# Side-chain changes in a nanobody against a bacterial nuclease domain

The target was a bacterial Phage-Barnase-EndoU-ColicinE5/D-RelE like nuclease 2 domain-containing protein: MITLFPCPYLQREVILTLEREQHITERHPDLLPQYKQYLAETLLKPLLMRRSRRANNALLFSRWFDEIRRGHYVVISVITDTVPNIHPWIITAHLSRRMSKGDIIWQRL

The starting binder was a 125-residue nanobody (VHH): AVQLQASGGGFVQPGGSLRLSCAASGFTFSKKIMGWFRQAPGKEREFVSAIGRNSDSAFYADSVKGRFTISRDNSKNTVYLQMNSLRAEDTATYYCAAEKKHNYFDSLDLDLLYWGQGTQVTVSS

Backbone model:
Amino acid sequence: MITLFPCPYLQREVILTLEREQHITERHPDLLPQYKQYLAETLLKPLLMRRSRRANNALLFSRWFDEIRRGHYVVISVITDTVPNIHPWIITAHLSRRMSKGDIIWQRL
Amino acid sequence: AVQLQASGGGFVQPGGSLRLSCAASGFTFSKKIMGWFRQAPGKEREFVSAIGRNSDSAFYADSVKGRFTISRDNSKNTVYLQMNSLRAEDTATYYCAAEKKHNYFDSLDLDLLYWGQGTQVTVSS
Repeated sequence: MITLFPCPYLQREVILTLEREQHITERHPDLLPQYKQYLAETLLKPLLMRRSRRANNALLFSRWFDEIRRGHYVVISVITDTVPNIHPWIITAHLSRRMSKGDIIWQRL
Repeated sequence: AVQLQASGGGFVQPGGSLRLSCAASGFTFSKKIMGWFRQAPGKEREFVSAIGRNSDSAFYADSVKGRFTISRDNSKNTVYLQMNSLRAEDTATYYCAAEKKHNYFDSLDLDLLYWGQGTQVTVSS
């Protein structure tokens, strides 16, 4: 069972497996299940993308939403691989009041 | 109005092949994730396959991997399901589906999908 999110930056759909969705729901009940659509909006039109300092193959997609608990970033960690046939996938996601640090790849002006 | 019209079903012997087509209208086809589901009598509708906006983003249920191939032709607003090595357990009504409005495809949340009329596939000797 699977959720597919369009991601124009990666030009591919980003996968969320049932196992990963359950994991995020257990670890971050303030985000899932109620704000799943904001994962989609964040991957579709991110404000900021950064490379993870903890994992070279992880990208962080971030977007601010005023309506989430009086304003939070949705931050999504996506595993990408240099192997051409592996689809990108969400390893985790969370809410943050602060912009995460890291190497900026791209920022929406 | 959104319209999805599945066709190409029929009667086939085990080991045979069929190709289903689903013509779509009423939305921007190239911007939507498309999928196929099936329903046998007395069973819940189940996920078969999905294809992303690019044709190289194809996903399959474990029961059909290696036998079925999903594809799309955005110039014809059509999604296809090539079904090879058909088995009796593939007998079902097949439905095509399109993502509705949240810009994602969820194989478990059927209310987030637009649905077409089904086409019957019967596999029997």

The site centered on the target's N-terminal stretch, M1 through P6, most of it strand. Around it lay strand residues Q11 to E13 and I15, loop residue H87, and a helical surface including K36, Q37, A40 and L44. The nanobody approached with its three binding loops, CDR1, CDR2 and CDR3.

Nothing here was measured: every structure and outcome was computed. Each variant was compared with the parent, meaning the best design at that point. All changes were in the binder, and numbering runs sequentially along each chain rather than following an antibody scheme.

## F105->I

The first variant, F105->I, was predicted to bind far more weakly than the parent. In CDR3, F105 had made a backbone-to-backbone hydrogen bond with target L4, but with isoleucine the binder could not be placed reliably. Isoleucine has the same backbone groups, so the ring may have helped hold the loop in position.

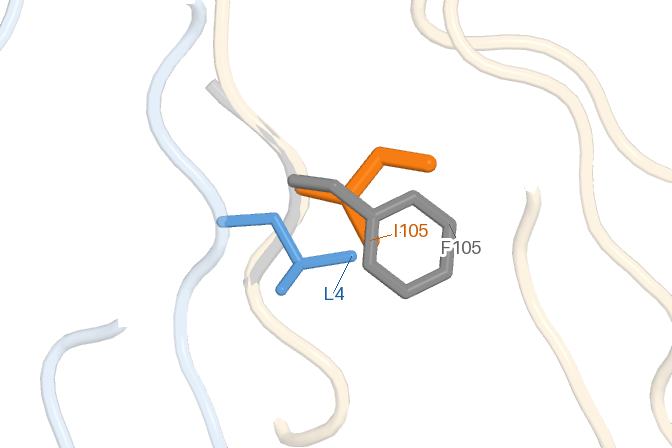
F105->I beside target L4, with the old side chain in gray, the new one in orange and the target in blue. Dashes in these pictures mark polar contacts in a single prediction; the text follows the consensus of the predictions, so the two can differ.

## L108->N

L108->N improved predicted binding. Both leucine and asparagine at this CDR3 position rested against target M1, while binder H102 gained a contact with target Q37. A polar side chain may have suited this spot better or let the loop settle differently. The variant became the parent.

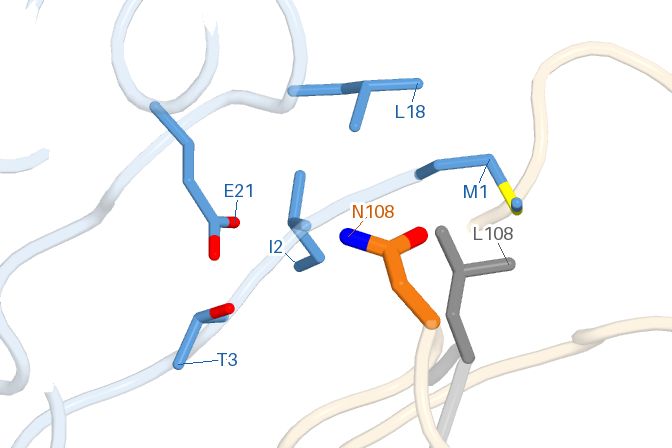
L108->N with target M1, I2, T3, L18 and E21.

## K101->N

K101->N was worth a look, because it strengthened modelled binding. Neither residue kept a steady contact with the target, so the interface offered no direct explanation, though an effect on CDR3's shape or charge was possible. The change was carried forward alongside N108.

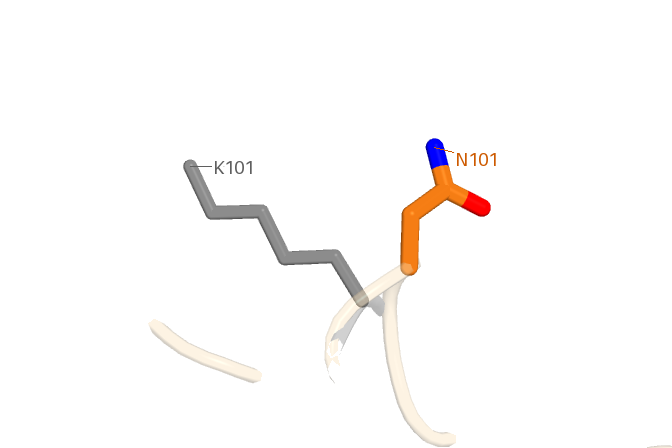
K101->N, with no target residue near enough to be drawn.

## I33->V

The I33->V variant's predicted grip was looser than the parent's. In CDR1, I33 had nestled against target L4, P6 and E13, whereas valine only grazed L4 and E13. Being one carbon smaller, it probably left this space underfilled. A new contact between binder framework residue F47 and target I2 did not make up the difference, and I33 stayed.

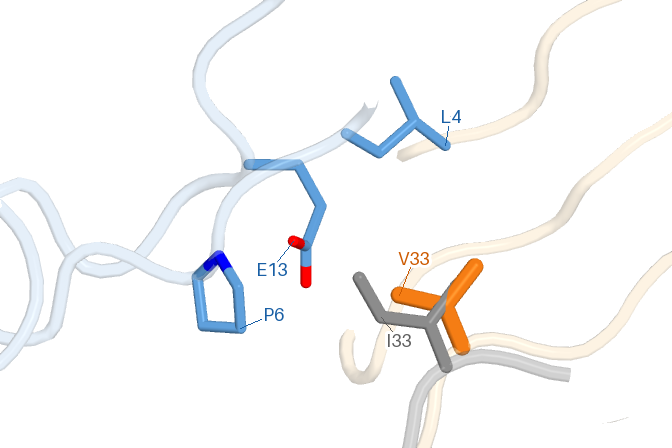
I33->V with target L4, P6 and E13.

## N103->R

Computed affinity decreased after N103->R. This CDR3 residue lay against target L44 both before and after, so the contacts did not explain the loss. A long, charged side chain may simply have been a poor neighbor for that leucine.

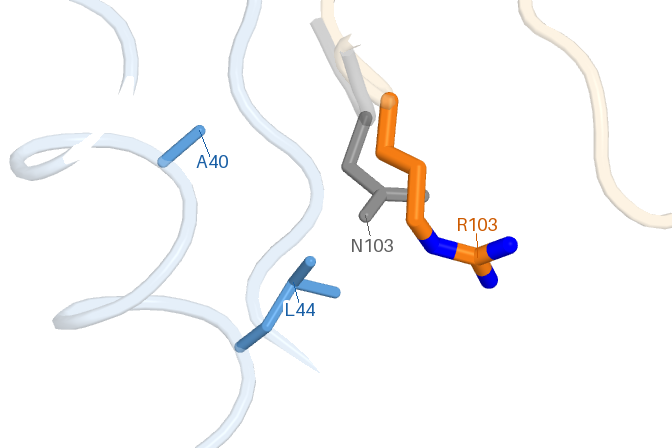
N103->R with target A40 and L44.

## F59->Y

Next came F59->Y, which was expected to bind about as strongly as the parent. In CDR2, F59 touched target I2, L4, E13, I15 and H87. Tyrosine kept all but E13 and added a hydrogen bond to target H87. Either ring seemed able to cover this largely hydrophobic patch, with no net benefit from the hydroxyl, and F59 was retained.

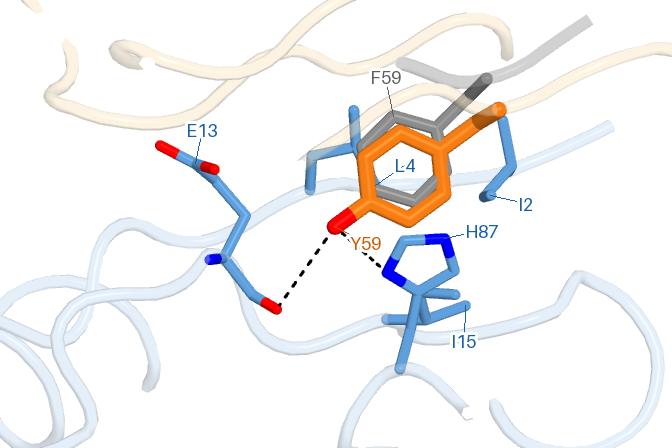
F59->Y with target I2, L4, E13, I15 and H87.

## N103->Y

N103->Y weakened predicted binding. Tyrosine met target L44 just as asparagine had, finding no new partner for its ring. Taken with the arginine result, this suggested that the position preferred a compact side chain to a bulky one, charged or not.

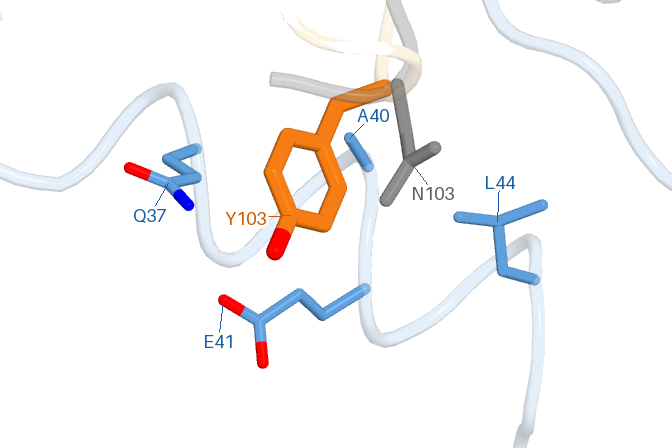
N103->Y with target Q37, A40, E41 and L44.

## F105->L

F105->L deserved attention, because it impaired modelled binding. In the current parent, F105 both leaned on target L4 and shared a backbone hydrogen bond with it. Leucine preserved the bond but lost the packing, suggesting that hydrophobicity alone could not replace the broad, flat ring.

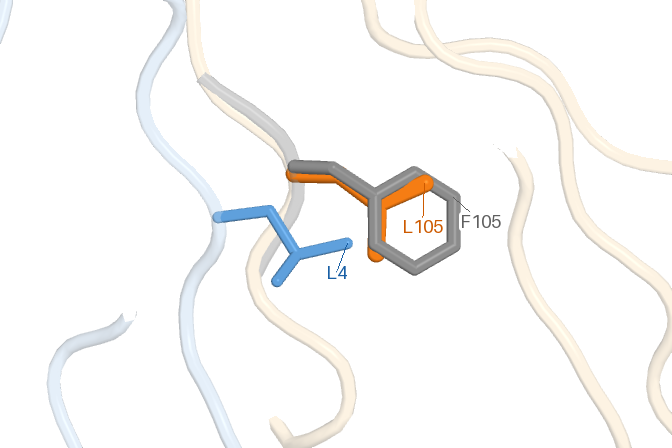
F105->L beside target L4.

## F105->I on the updated parent

With F105->I, now in the N101 and N108 background, the predicted grip was far looser than before. Isoleucine kept the backbone bond to target L4 but no longer packed against it, and binder F47 picked up target I2. Leucine had lost the same contact at a smaller cost, so isoleucine's branching next to the backbone may have been an added burden.

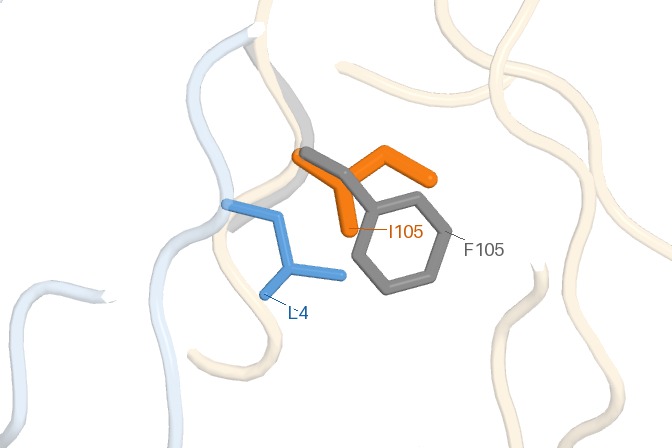
F105->I beside target L4.

## H102->N + S107->W

Computed affinity fell sharply after H102->N + S107->W, both in CDR3. H102 had only brushed target Q37 and A40, and asparagine brushed A40 alone. S107 had bonded to the backbone of target I2 through both its own backbone and its hydroxyl. Tryptophan lay across target M1, I2 and L4 but made neither bond, and binder F59 lost touch with target I2. The broken backbone pairing was a plausible cause, though neither change was tested alone.

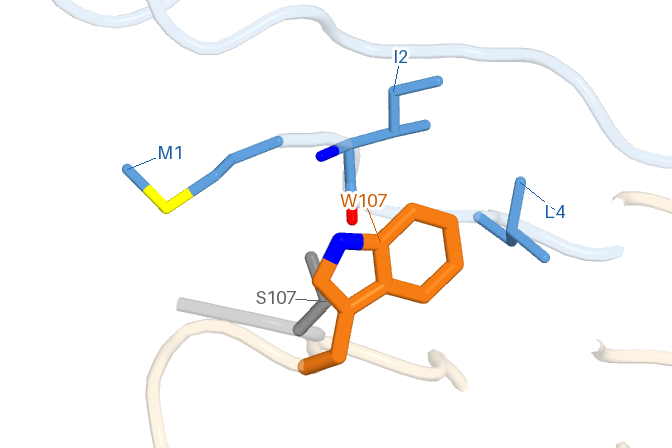
S107->W with target M1, I2 and L4.

## F105->S

The F105->S binder was predicted to bind far more weakly than the parent. Where phenylalanine had supplied packing and a backbone bond at target L4, serine yielded no trustworthy bound structure. A small polar group probably could not support this part of the loop.

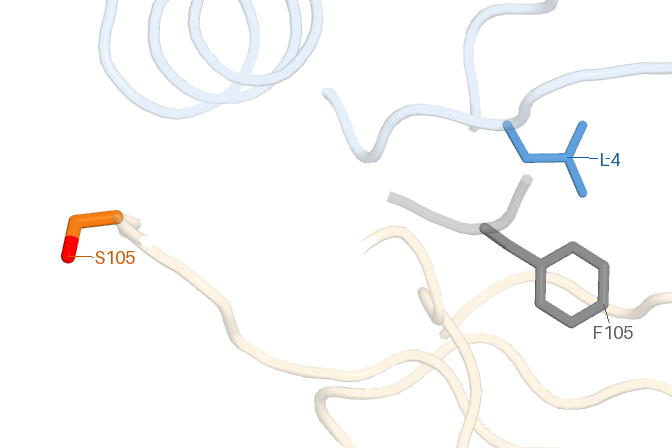
F105->S laid onto the parent's pose, beside target L4.

## N108->L

N108->L, a return to the starting residue, weakened predicted binding. Leucine kept the contact with target M1 and even reached target L18, so a wider hydrophobic footprint did not make a better design. The preference for asparagine thus held with either lysine or asparagine at binder position 101.

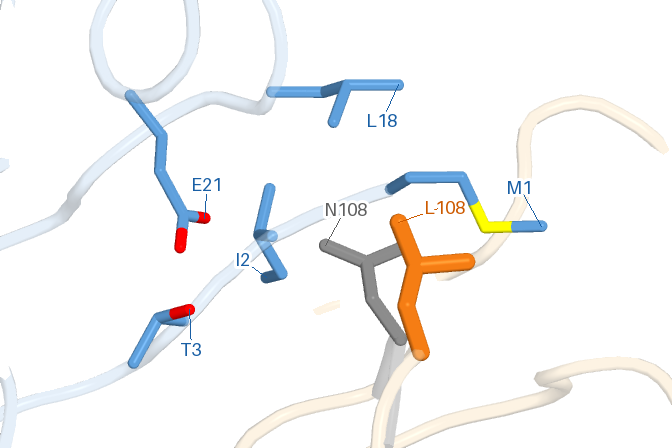
N108->L with target M1, I2, T3, L18 and E21.

## S55->G + F105->D

S55->G + F105->D was notable for severely impairing modelled binding. S55 in CDR2 had no lasting target contact, F105 had held target L4, and the variant could not be positioned with confidence. A negative charge beside that leucine was the likelier problem, given the other substitutions at 105, but the flexible glycine could have contributed.

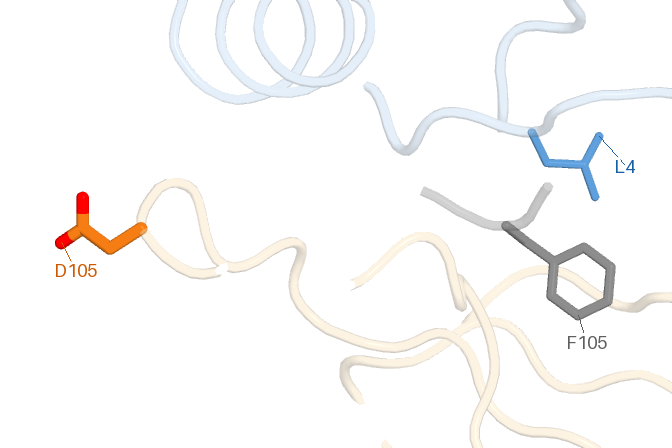
F105->D laid onto the parent's pose, beside target L4.

## Y104->T + F105->Y

The Y104->T + F105->Y variant's expected grip was much looser than the parent's. In CDR3, Y104 had bridged target strand residues T3 and F5 and helix residues K36, Q37 and A40, while F105 sat on target L4. No dependable complex emerged after the changes. Threonine was probably too short for that bridge, but its effect could not be separated from that of the new hydroxyl at 105.

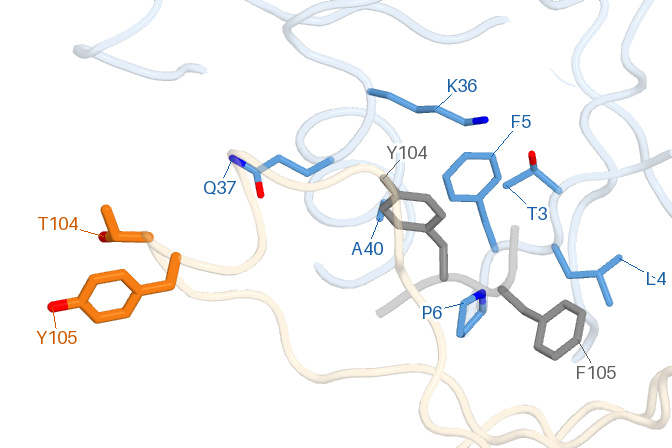
Y104->T + F105->Y laid onto the parent's pose, with target T3 to P6, K36, Q37 and A40.

## A50->E

Predicted affinity dropped steeply following A50->E. At the start of CDR2, A50 had made only glancing contact with target L4, and glutamate left the binding arrangement uncertain. There was probably little room for a larger, charged group so near the hydrophobic strand.

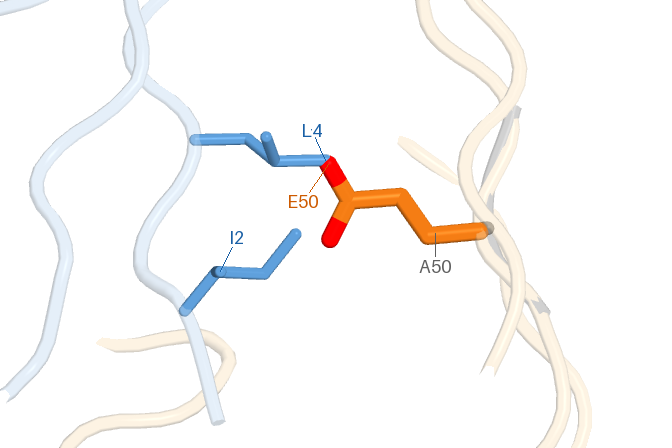
A50->E laid onto the parent's pose, with target I2 and L4.

## Y104->V

The Y104->V binder was computed to bind more weakly than the parent. Valine still reached target F5 but gave up T3, K36, Q37 and A40. Elsewhere, binder F47 met target I2 and binder D106 gained a hydrogen bond to target T3. These additions apparently could not replace a ring spanning strand and helix.

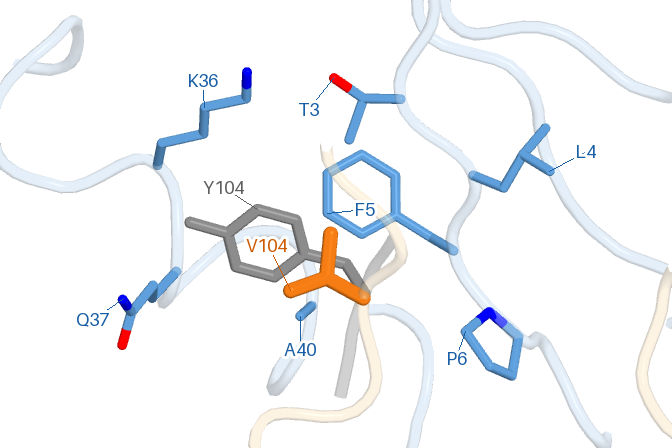
Y104->V with target T3 to P6, K36, Q37 and A40.

## D106->Q

D106->Q reduced predicted binding. The CDR3 aspartate had formed a salt bridge with target K36, which neutral glutamine replaced with a hydrogen bond. Since the partner stayed the same, the lost charge attraction was the likely cost, and D106 remained.

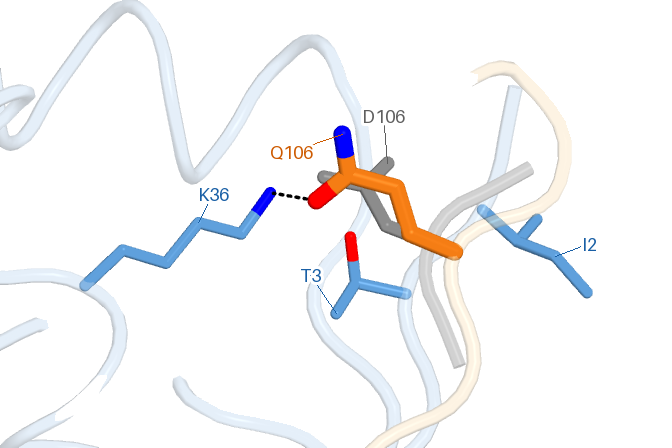
D106->Q with target I2, T3 and K36.

## K100->G + S107->L

K100->G + S107->L was worth a look, because it improved predicted binding, and it became the parent. Position 100 in CDR3 had no steady target contact either way. Leucine gave up serine's hydroxyl bond and packed against target M1 and I2 while keeping the backbone pairing with I2, which the tryptophan variant had lost. Binder D106 gained a hydrogen bond to target T3, and binder F59 lost its contact with target I2. Added packing with intact pairing could explain the gain, but glycine may also have eased the loop's shape, so neither change earned sole credit.

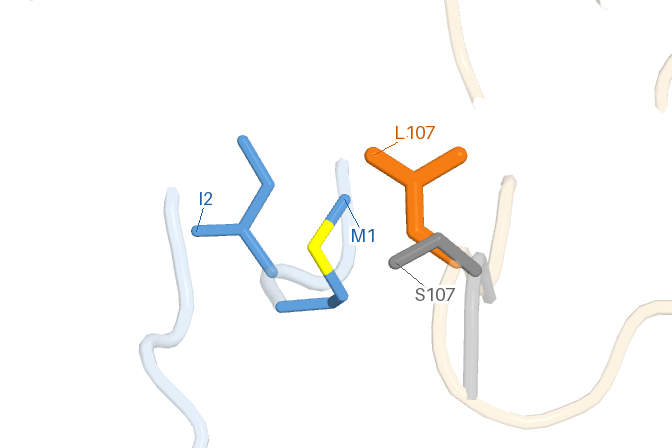
S107->L with target M1 and I2.

## The resulting design

The best design carried K100->G + K101->N + S107->L + L108->N: AVQLQASGGGFVQPGGSLRLSCAASGFTFSKKIMGWFRQAPGKEREFVSAIGRNSDSAFYADSVKGRFTISRDNSKNTVYLQMNSLRAEDTATYYCAAEGNHNYFDLNDLDLLYWGQGTQVTVSS

It was predicted to bind far better than the start, with a confidently modelled interface. All of its changes lay in CDR3, flanking the retained stretch from H102 to D106. In this complex, binder N108 hydrogen-bonded to the backbone of target M1, and binder F47 rested against the same methionine. In CDR2, N54 bonded to the backbone of target Q11, R53 and S57 to target E13, and the A58 backbone to target H87.

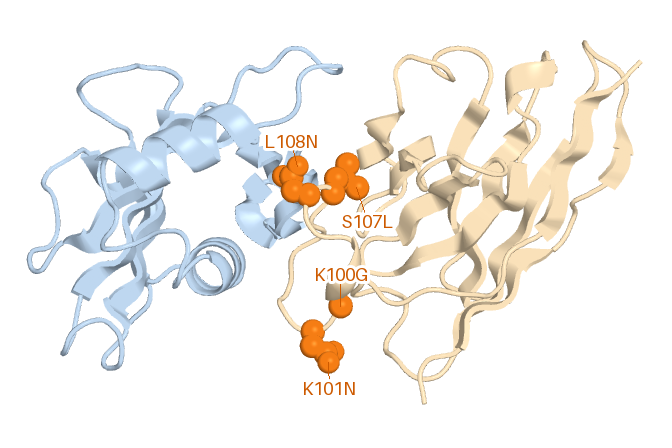
The whole final complex, with the target in pale blue, the binder in pale orange and the side chains that differ from the start as orange spheres.

## What this target wants from a binder

The predictions favored a CDR3 that paired with the target's N-terminal strand, through backbone bonds from binder 105 to target L4 and from binder 107 to target I2. Phenylalanine at 105 outperformed every replacement tried. Beside it, the models preferred a large aromatic at 104 to span strand and helix, and a negative charge at 106 facing target K36.

Around that core, they favored compact asparagine at 103, asparagine at 101 and 108, and leucine at 107 together with glycine at 100. Outside CDR3, isoleucine at 33 suited the surface around target L4 and P6, while either phenylalanine or tyrosine served at 59.

The predictions argued against shrinking binder residues 33, 104 or 105, adding bulk at 103, neutralizing 106 or putting glutamate in place of the small A50. They also disfavored the variant that gained packing at 107 while losing its backbone bond. Extra contacts alone were a poor guide, as several variants gained them and still fell behind the parent.